The target was a bacterial WbqC family protein: MKIAIMQPYLFPYIGYFQLINAVDTFVIYDDVQFVNRGWINRNHILVNNEKSMFTFSLKKDSSRLKINERFFSMHFKSDRDAFLKKLSSNYKKSQNFVDVYNLIEEILDAMDHAEDISKLIVRSLQRICDYLKIHTPFVVASELKINPEARGENRIIEINKHLNSTQYINPIGGIELYSSEHFLNHNINLQFLKPRLTKYRQLKDEFTPWLSIIDILMFNSKEEISEMLTEFDLVHGSMIHSI

The starting binder was a nanobody: EVQLVESGGGLVQPGGSLRLSCAASGFTFSDSTMSWVRQAPGKGLEWIGRISDGGRTLYNPSLKSLVTISRDNSKNTLYLQMNSLRAEDTATYYCARDPALGLFYLEGSPEDFDYWGQGTTVTVSS

Predicted structure:
Amino acid sequence: MKIAIMQPYLFPYIGYFQLINAVDTFVIYDDVQFVNRGWINRNHILVNNEKSMFTFSLKKDSSRLKINERFFSMHFKSDRDAFLKKLSSNYKKSQNFVDVYNLIEEILDAMDHAEDISKLIVRSLQRICDYLKIHTPFVVASELKINPEARGENRIIEINKHLNSTQYINPIGGIELYSSEHFLNHNINLQFLKPRLTKYRQLKDEFTPWLSIIDILMFNSKEEISEMLTEFDLVHGSMIHSI
Amino acid sequence: EVQLVESGGGLVQPGGSLRLSCAASGFTFSDSTMSWVRQAPGKGLEWIGRISDGGRTLYNPSLKSLVTISRDNSKNTLYLQMNSLRAEDTATYYCARDPALGLFYLEGSPEDFDYWGQGTTVTVSS
Repeated sequence: MKIAIMQPYLFPYIGYFQLINAVDTFVIYDDVQFVNRGWINRNHILVNNEKSMFTFSLKKDSSRLKINERFFSMHFKSDRDAFLKKLSSNYKKSQNFVDVYNLIEEILDAMDHAEDISKLIVRSLQRICDYLKIHTPFVVASELKINPEARGENRIIEINKHLNSTQYINPIGGIELYSSEHFLNHNINLQFLKPRLTKYRQLKDEFTPWLSIIDILMFNSKEEISEMLTEFDLVHGSMIHSI
Repeated sequence: EVQLVESGGGLVQPGGSLRLSCAASGFTFSDSTMSWVRQAPGKGLEWIGRISDGGRTLYNPSLKSLVTISRDNSKNTLYLQMNSLRAEDTATYYCARDPALGLFYLEGSPEDFDYWGQGTTVTVSS
């Protein structure tokens, strides 16, 4: 069995969905400490044809809290309305604007900020997976009852063992966090997913990469995105210097 | 209170070498991935490289031959060694805590870094 383990990310880059599509089970890593300025509650879209950060603000709380103990701020409706206006102003000329705007509006309208951000983001990921016809089942890490003292690399290994997984796929950005030898000692094959940069037409001639899935949805058909979901390489950790 | 304080900047001649330091406090340095970033006058931020808590490094490919990042966890100190410096290496150099969360590309992205130092200025001029 192949698995990936990822923190819940709101409207992530296509690589997140490549990872979901590449595994037999996708594990939501909801029970680790929230780290500020990550990708959980923010990403990039185009504003005036330039890369621009959007953020859905969190309720101020202790920095030690886990992701599944954090909440969107009491201003969520205002953040939602501002975000939807930003999409309309900047993406109205995209070929899939109406369908994608309605999808994003539906996702955000269903978010009750009295629920933790992990649950809300997981539902958003599942809704986008449904749109893209990705059927990979999700598992929530906190529901697995893994040893609470296991941390870091060892916790990833324990989740794999609990699920009887022998193949673990991590995003390429983590290639320096994990030892392929250590995973192999536990009968787990460690690989890293590296997305290929696939250009597509946006509103201007110069292509801006590394944006939220929203940008890809706006400019590409479901069929085109289905092909993009497979446009990656799997890298072994021992090849770090060849990348 | 998290603090990162860079030092070791100054004037250096082309072809020279310089070692920058970053003193960290207010967080568990030994558990953190750290990055160096620079900003040339009038330019955007440029990620230099990162070092994991275990000492593994990754560098911006365009700077890899110029720099070496190291750390001393017993002193809560991050280092940047720069060699064969050129006029275009004139910049303000920052250390930052790099959460290294779930990235789908190898290069660091400065907008992801949650704590920053004030920077130290390096001028490469004859």

The site combined hydrophobic and aromatic target residues, including Met6, Tyr13, Tyr16, Trp39, Pro171 and Trp210, with charged ones such as Lys51, Glu176 and Lys194. All structures and binding effects here were predicted, not measured. Numbering is sequential along each chain, and each mutant was compared with the best design so far, called the reference.

## L58V

The first mutant carried L58V in CDR2, and the predicted call was no effect on binding. Neither version could be placed reliably on the target, so contacts offered no explanation. The start remained the reference.

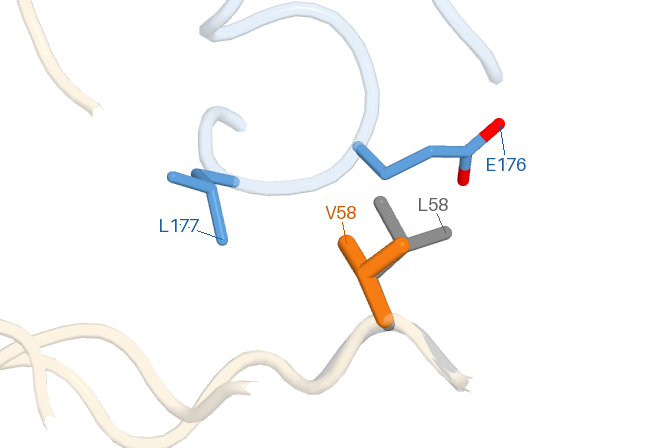
L58V near target Glu176 and Leu177, with the old binder overlaid on the new pose (old side chain gray, new orange, target residues blue). Dashes in these pictures mark polar contacts in a single prediction; some don't hold up in repeat predictions, and the text doesn't count them.

## S52H/F104P/Y105W

The binder was altered by S52H/F104P/Y105W, across CDR2 and CDR3, and its predicted grip loosened. With the binding mode still uncertain, no single change could be blamed.

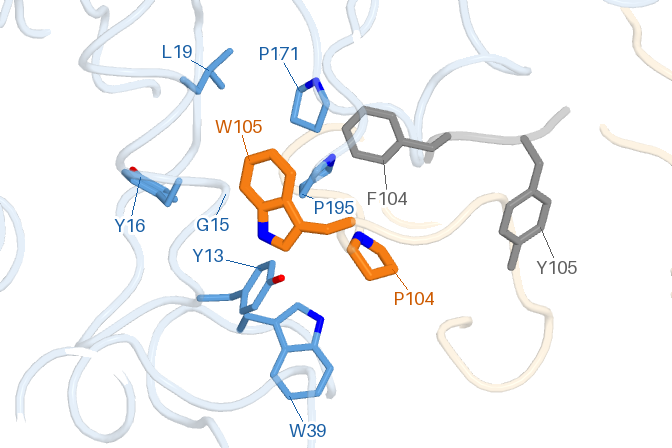
F104P/Y105W overlaid near target Tyr13, Tyr16 and Trp39.

## G102R

Grafting G102R onto the reference improved its modelled grip. The binder now had a defined pose, in which CDR3's Arg102 lay against target Met6 and hydrogen-bonded to Asn170, Tyr178 and, through its backbone, Tyr9. Arginine's reach and polar tip probably supplied an anchor that glycine could not. This became the reference.

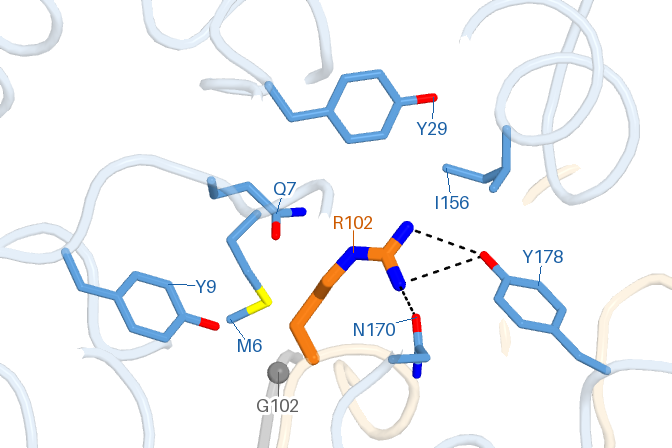
G102R among target Met6, Tyr9, Asn170 and Tyr178.

## R56Y

Carrying R56Y, the nanobody was expected to bind more weakly. In CDR2, Arg56 had run along target residues 176 to 179 and hydrogen-bonded to Glu176's backbone. Tyrosine left no dependable pose, suggesting that a flexible, positive side chain better suited this acidic spot.

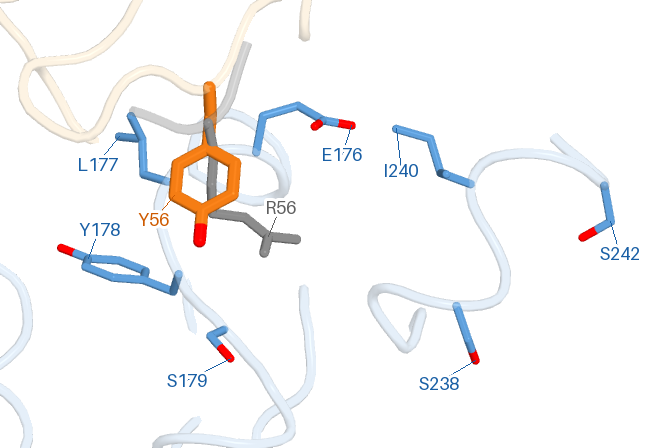
R56Y beside target Glu176, Leu177, Tyr178 and Ser179.

## F104L/Y105I/D114E

F104L/Y105I/D114E, all in CDR3, appeared inconsequential for predicted binding and was not kept. Leu104 retained phenylalanine's contacts with target Tyr13, Gly15, Tyr16 and Pro171, and Ile105 still met Trp210. Glu114 lost aspartate's hydrogen bond to the target's Asn36 backbone. Preserved hydrophobic packing may explain the tolerance.

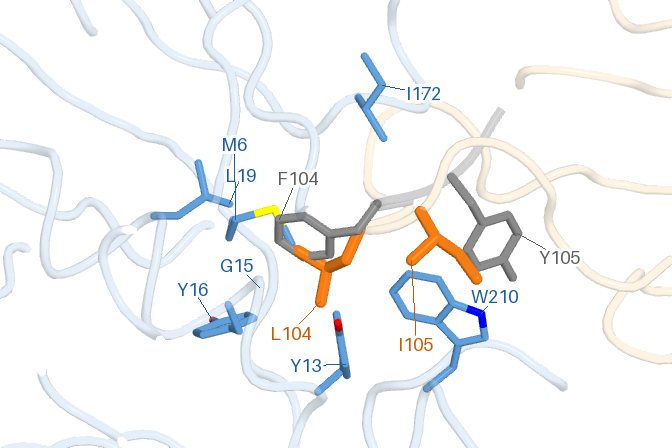
F104L/Y105I with target Tyr13, Tyr16 and Trp210.

## L58V/A100S/Y105R

For L58V/A100S/Y105R, the prediction was enhanced binding. Each position kept its target partners: Val58 touched Glu176, Ser100 grazed Gly173, Gly174 and Leu177, and Arg105 rested on Trp210. Elsewhere, binder Asp31 and Asp53 gained hydrogen bonds to the target backbone and Thr33 met target Leu177, while other bonds disappeared. Arginine can pair favorably with an aromatic ring, but its contribution was not isolated. All three changes were carried forward.

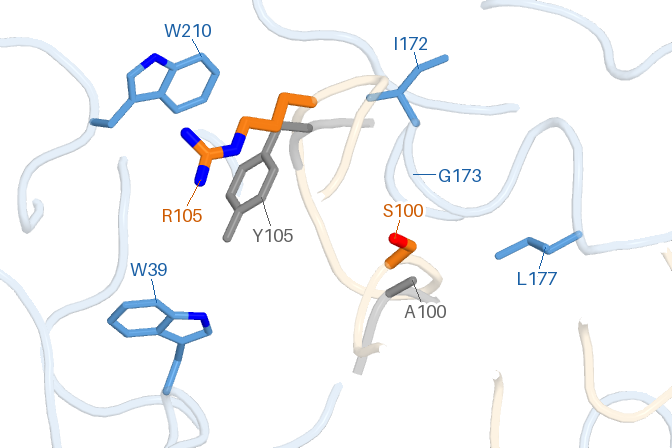
A100S/Y105R near target Gly173, Leu177 and Trp210.

## L101P

Altering CDR3 by L101P loosened the computed grip. Leu101 had nestled against target Leu177 and Tyr178, with a backbone hydrogen bond to Asn170. Proline lost these contacts and met Gly38 in a shifted pose, perhaps because its ring restricts the backbone and removes the amide hydrogen.

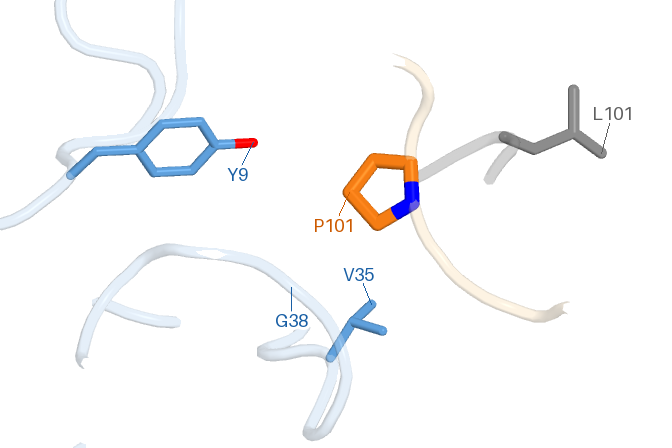
L101P overlaid near target Tyr9, Val35 and Gly38.

## L101Y

Putting L101Y into the reference weakened its predicted hold. Tyrosine preserved the backbone bond to target Asn170 but, like proline, lost the packing against Leu177 and Tyr178. Leucine's fit therefore seemed to matter, and it stayed.

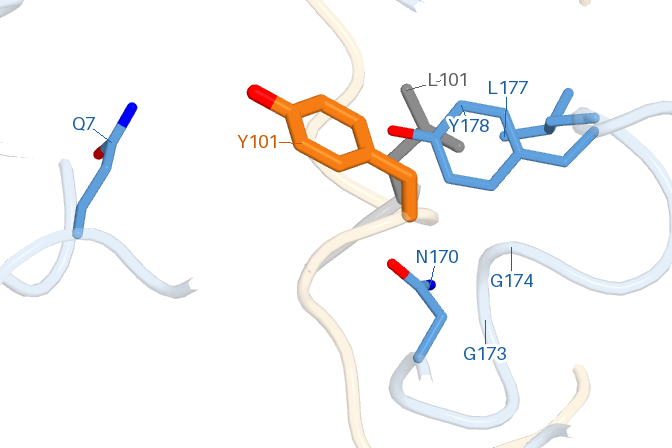
L101Y beside target Asn170, Leu177 and Tyr178.

## L103Y

With L103Y in CDR3, the mutant was predicted to be a weaker binder. Tyr103 kept the backbone bond to target Gly173 and added contact with Trp39, but binder Asp31 lost its bond to Gly152, and Thr33 left target Leu177. Accommodating the large ring may have cost these CDR1 contacts.

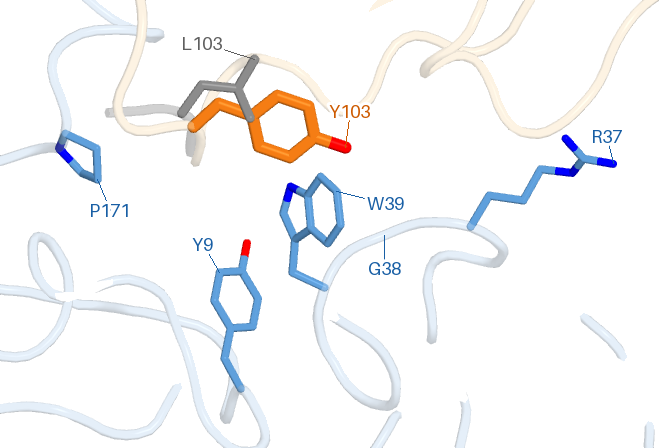
L103Y near target Tyr9, Trp39 and Pro171.

## T33I/S100L/R105D

T33I/S100L/R105D appeared severely detrimental to modelled binding. Binder Thr33 had touched target Leu177, Ser100 had skimmed the same area, and Arg105 had leaned on Trp210. Now no reliable pose remained. Crowding at 100 or a negative charge beside tryptophan were plausible causes, though neither was tested alone.

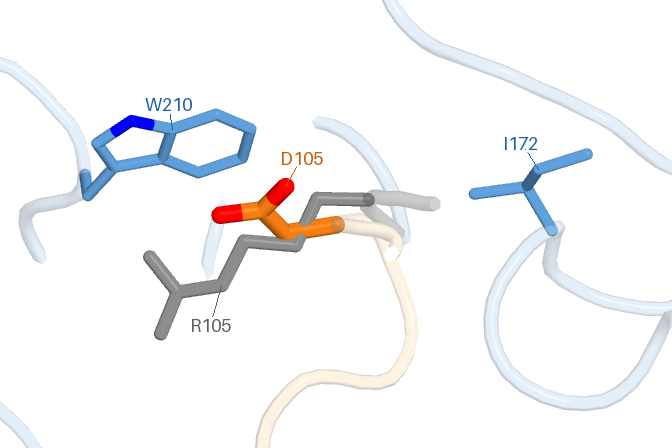
R105D beside target Ile172 and Trp210.

## V58L/R102N/L103P

The predicted call on V58L/R102N/L103P was reduced binding. The pose shifted, Leu58 lost steady contact with the target, and Asn102 gave up arginine's hydrogen bonds to target Tyr168, Asn170 and Tyr178. Pro103 kept the Gly173 bond and gained packing, so shortening residue 102 seemed a likelier, though unproven, cause.

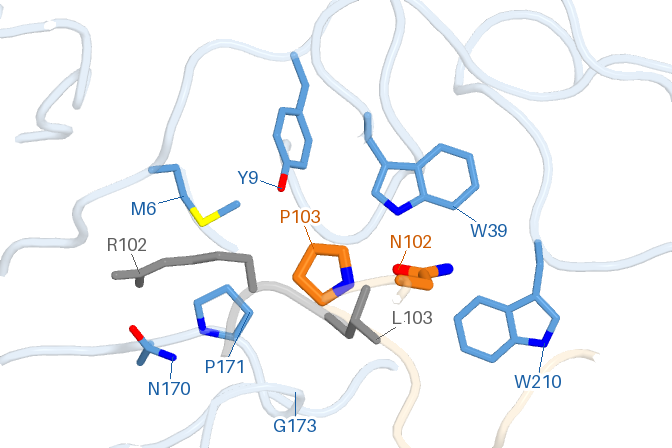
R102N/L103P among target Met6, Trp39, Asn170 and Gly173.

## F104T

The binder was altered by F104T alone, and its predicted grip loosened greatly. Phe104 had occupied a target pocket lined by Met6, Tyr13, Gly15, Tyr16, Leu19, Pro171, Leu193 and Pro195. Threonine reached only Tyr13 and Trp210 as the binder moved, and was probably too small and polar to fill that space.

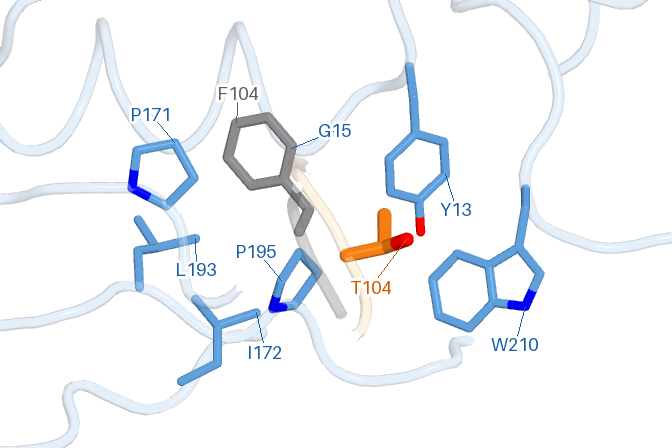
F104T with target Tyr13, Pro171, Pro195 and Trp210.

## D31L/V58Y/Y115Q

Grafting D31L/V58Y/Y115Q onto the reference loosened its modelled hold. Leu31 still touched target Arg151 but lost aspartate's bond to the Gly152 backbone. Tyr58 stayed against target Glu176, while CDR3's Gln115 surrendered tyrosine's contacts with Val35 and Asn36. Either loss could have contributed.

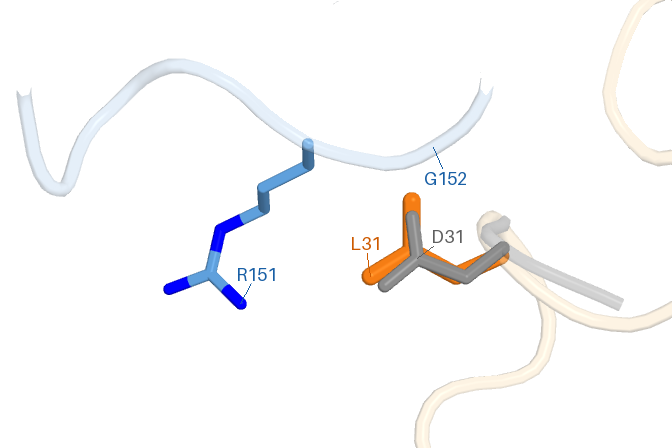
D31L beside target Arg151 and Gly152.

## D31H

Carrying D31H, the nanobody was expected to bind less well. Histidine, like leucine, touched target Arg151 without bonding to Gly152, and binder Asp53 again lost its bond to the target's Glu153 backbone. A small, negative side chain apparently suited this position beside an arginine.

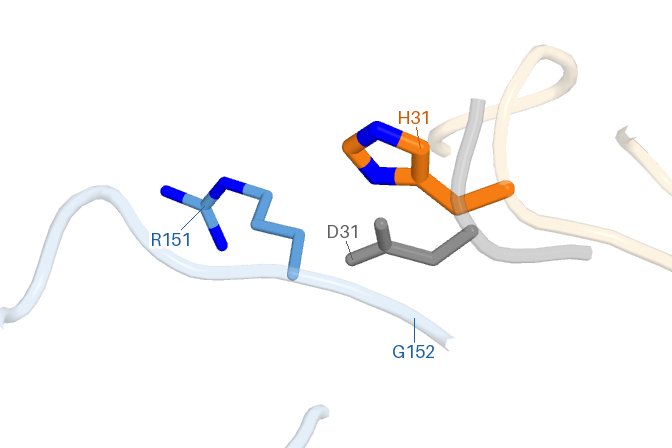
D31H beside target Arg151 and Gly152.

## T33F/L103P/L106Y

T33F/L103P/L106Y appeared beneficial to predicted binding and became the reference. In a shifted pose, Phe33 met target Glu176 instead of Leu177. Pro103 sat against target Tyr9 and Trp39, with backbone bonds to Ile172 as well as Gly173, and Tyr106 extended leucine's Ile172 contact to Lys194.

Binder Arg50 and Glu107 gained salt bridges to target Glu176 and Lys194, respectively, although Asp31 lost its Gly152 bond. Proline may have steadied CDR3 while the aromatic rings added surface, but it had also appeared in a losing mutant, so the credit belonged to the combination.

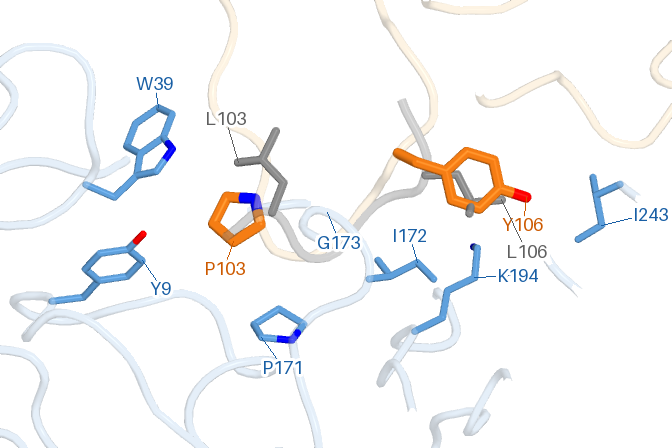
L103P/L106Y among target Tyr9, Trp39, Ile172 and Lys194.

## V58N/P103I/F104V

For V58N/P103I/F104V, the prediction was sharply reduced binding. Val58 had touched target Glu176, Pro103 had lain against Tyr9 and Trp39, and Phe104 had filled the pocket, but the mutant could not be placed with confidence. Shrinking residue 104 echoed F104T, though the other changes may also have hurt.

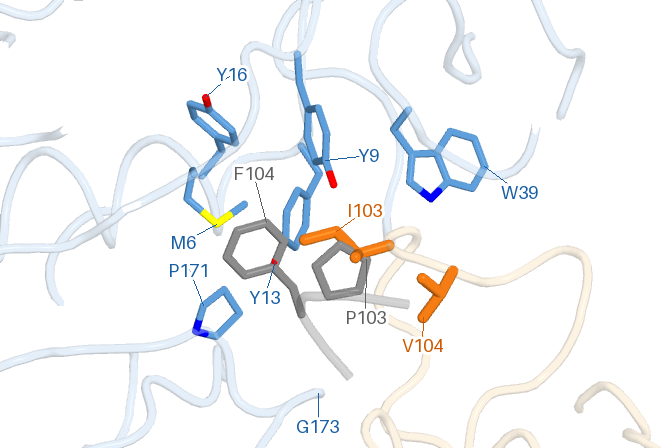
P103I/F104V near target Tyr9, Tyr13, Tyr16 and Trp39.

## What the predictions favored

The best design carried T33F/L58V/A100S/G102R/L103P/Y105R/L106Y. Its predicted binding was far better than the start's, with moderate confidence in the interface.

Its sequence was: EVQLVESGGGLVQPGGSLRLSCAASGFTFSDSFMSWVRQAPGKGLEWIGRISDGGRTVYNPSLKSLVTISRDNSKNTLYLQMNSLRAEDTATYYCARDPSLRPFRYEGSPEDFDYWGQGTTVTVSS

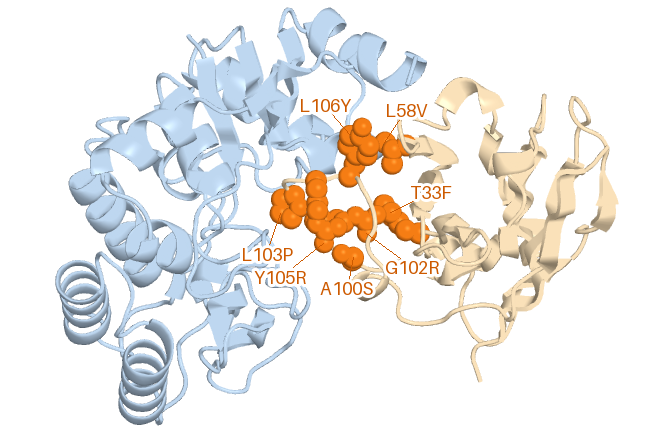
The whole final complex, with the target pale blue, the binder pale orange and side chains that differ from the start as orange spheres.

The predictions favored an interface built around CDR3, with a sizeable hydrophobic side chain at binder position 104 in the target's Tyr13 and Tyr16 pocket. Phenylalanine served well, and leucine was tolerated in one combination. Around it, the best design set Pro103 against target Tyr9 and Trp39, Arg105 on Trp210, and aromatic Tyr106 on Ile172 and Lys194. Arg102 gave the only gain traced to a single change, although it was not among the final pose's main contacts.

Complementary charges completed the modelled interface. Binder Glu107 and Glu111 paired with target Lys194 and Lys51, while binder Arg50 paired with target Glu176, flanked by the binder's Phe33, Arg56 and Val58.

Above all, the predictions argued against small side chains at binder position 104. They also disfavored tyrosine at 56, 101 or 103, proline at 101 and histidine at 31, though those changes were tested before the binder shifted into its final pose.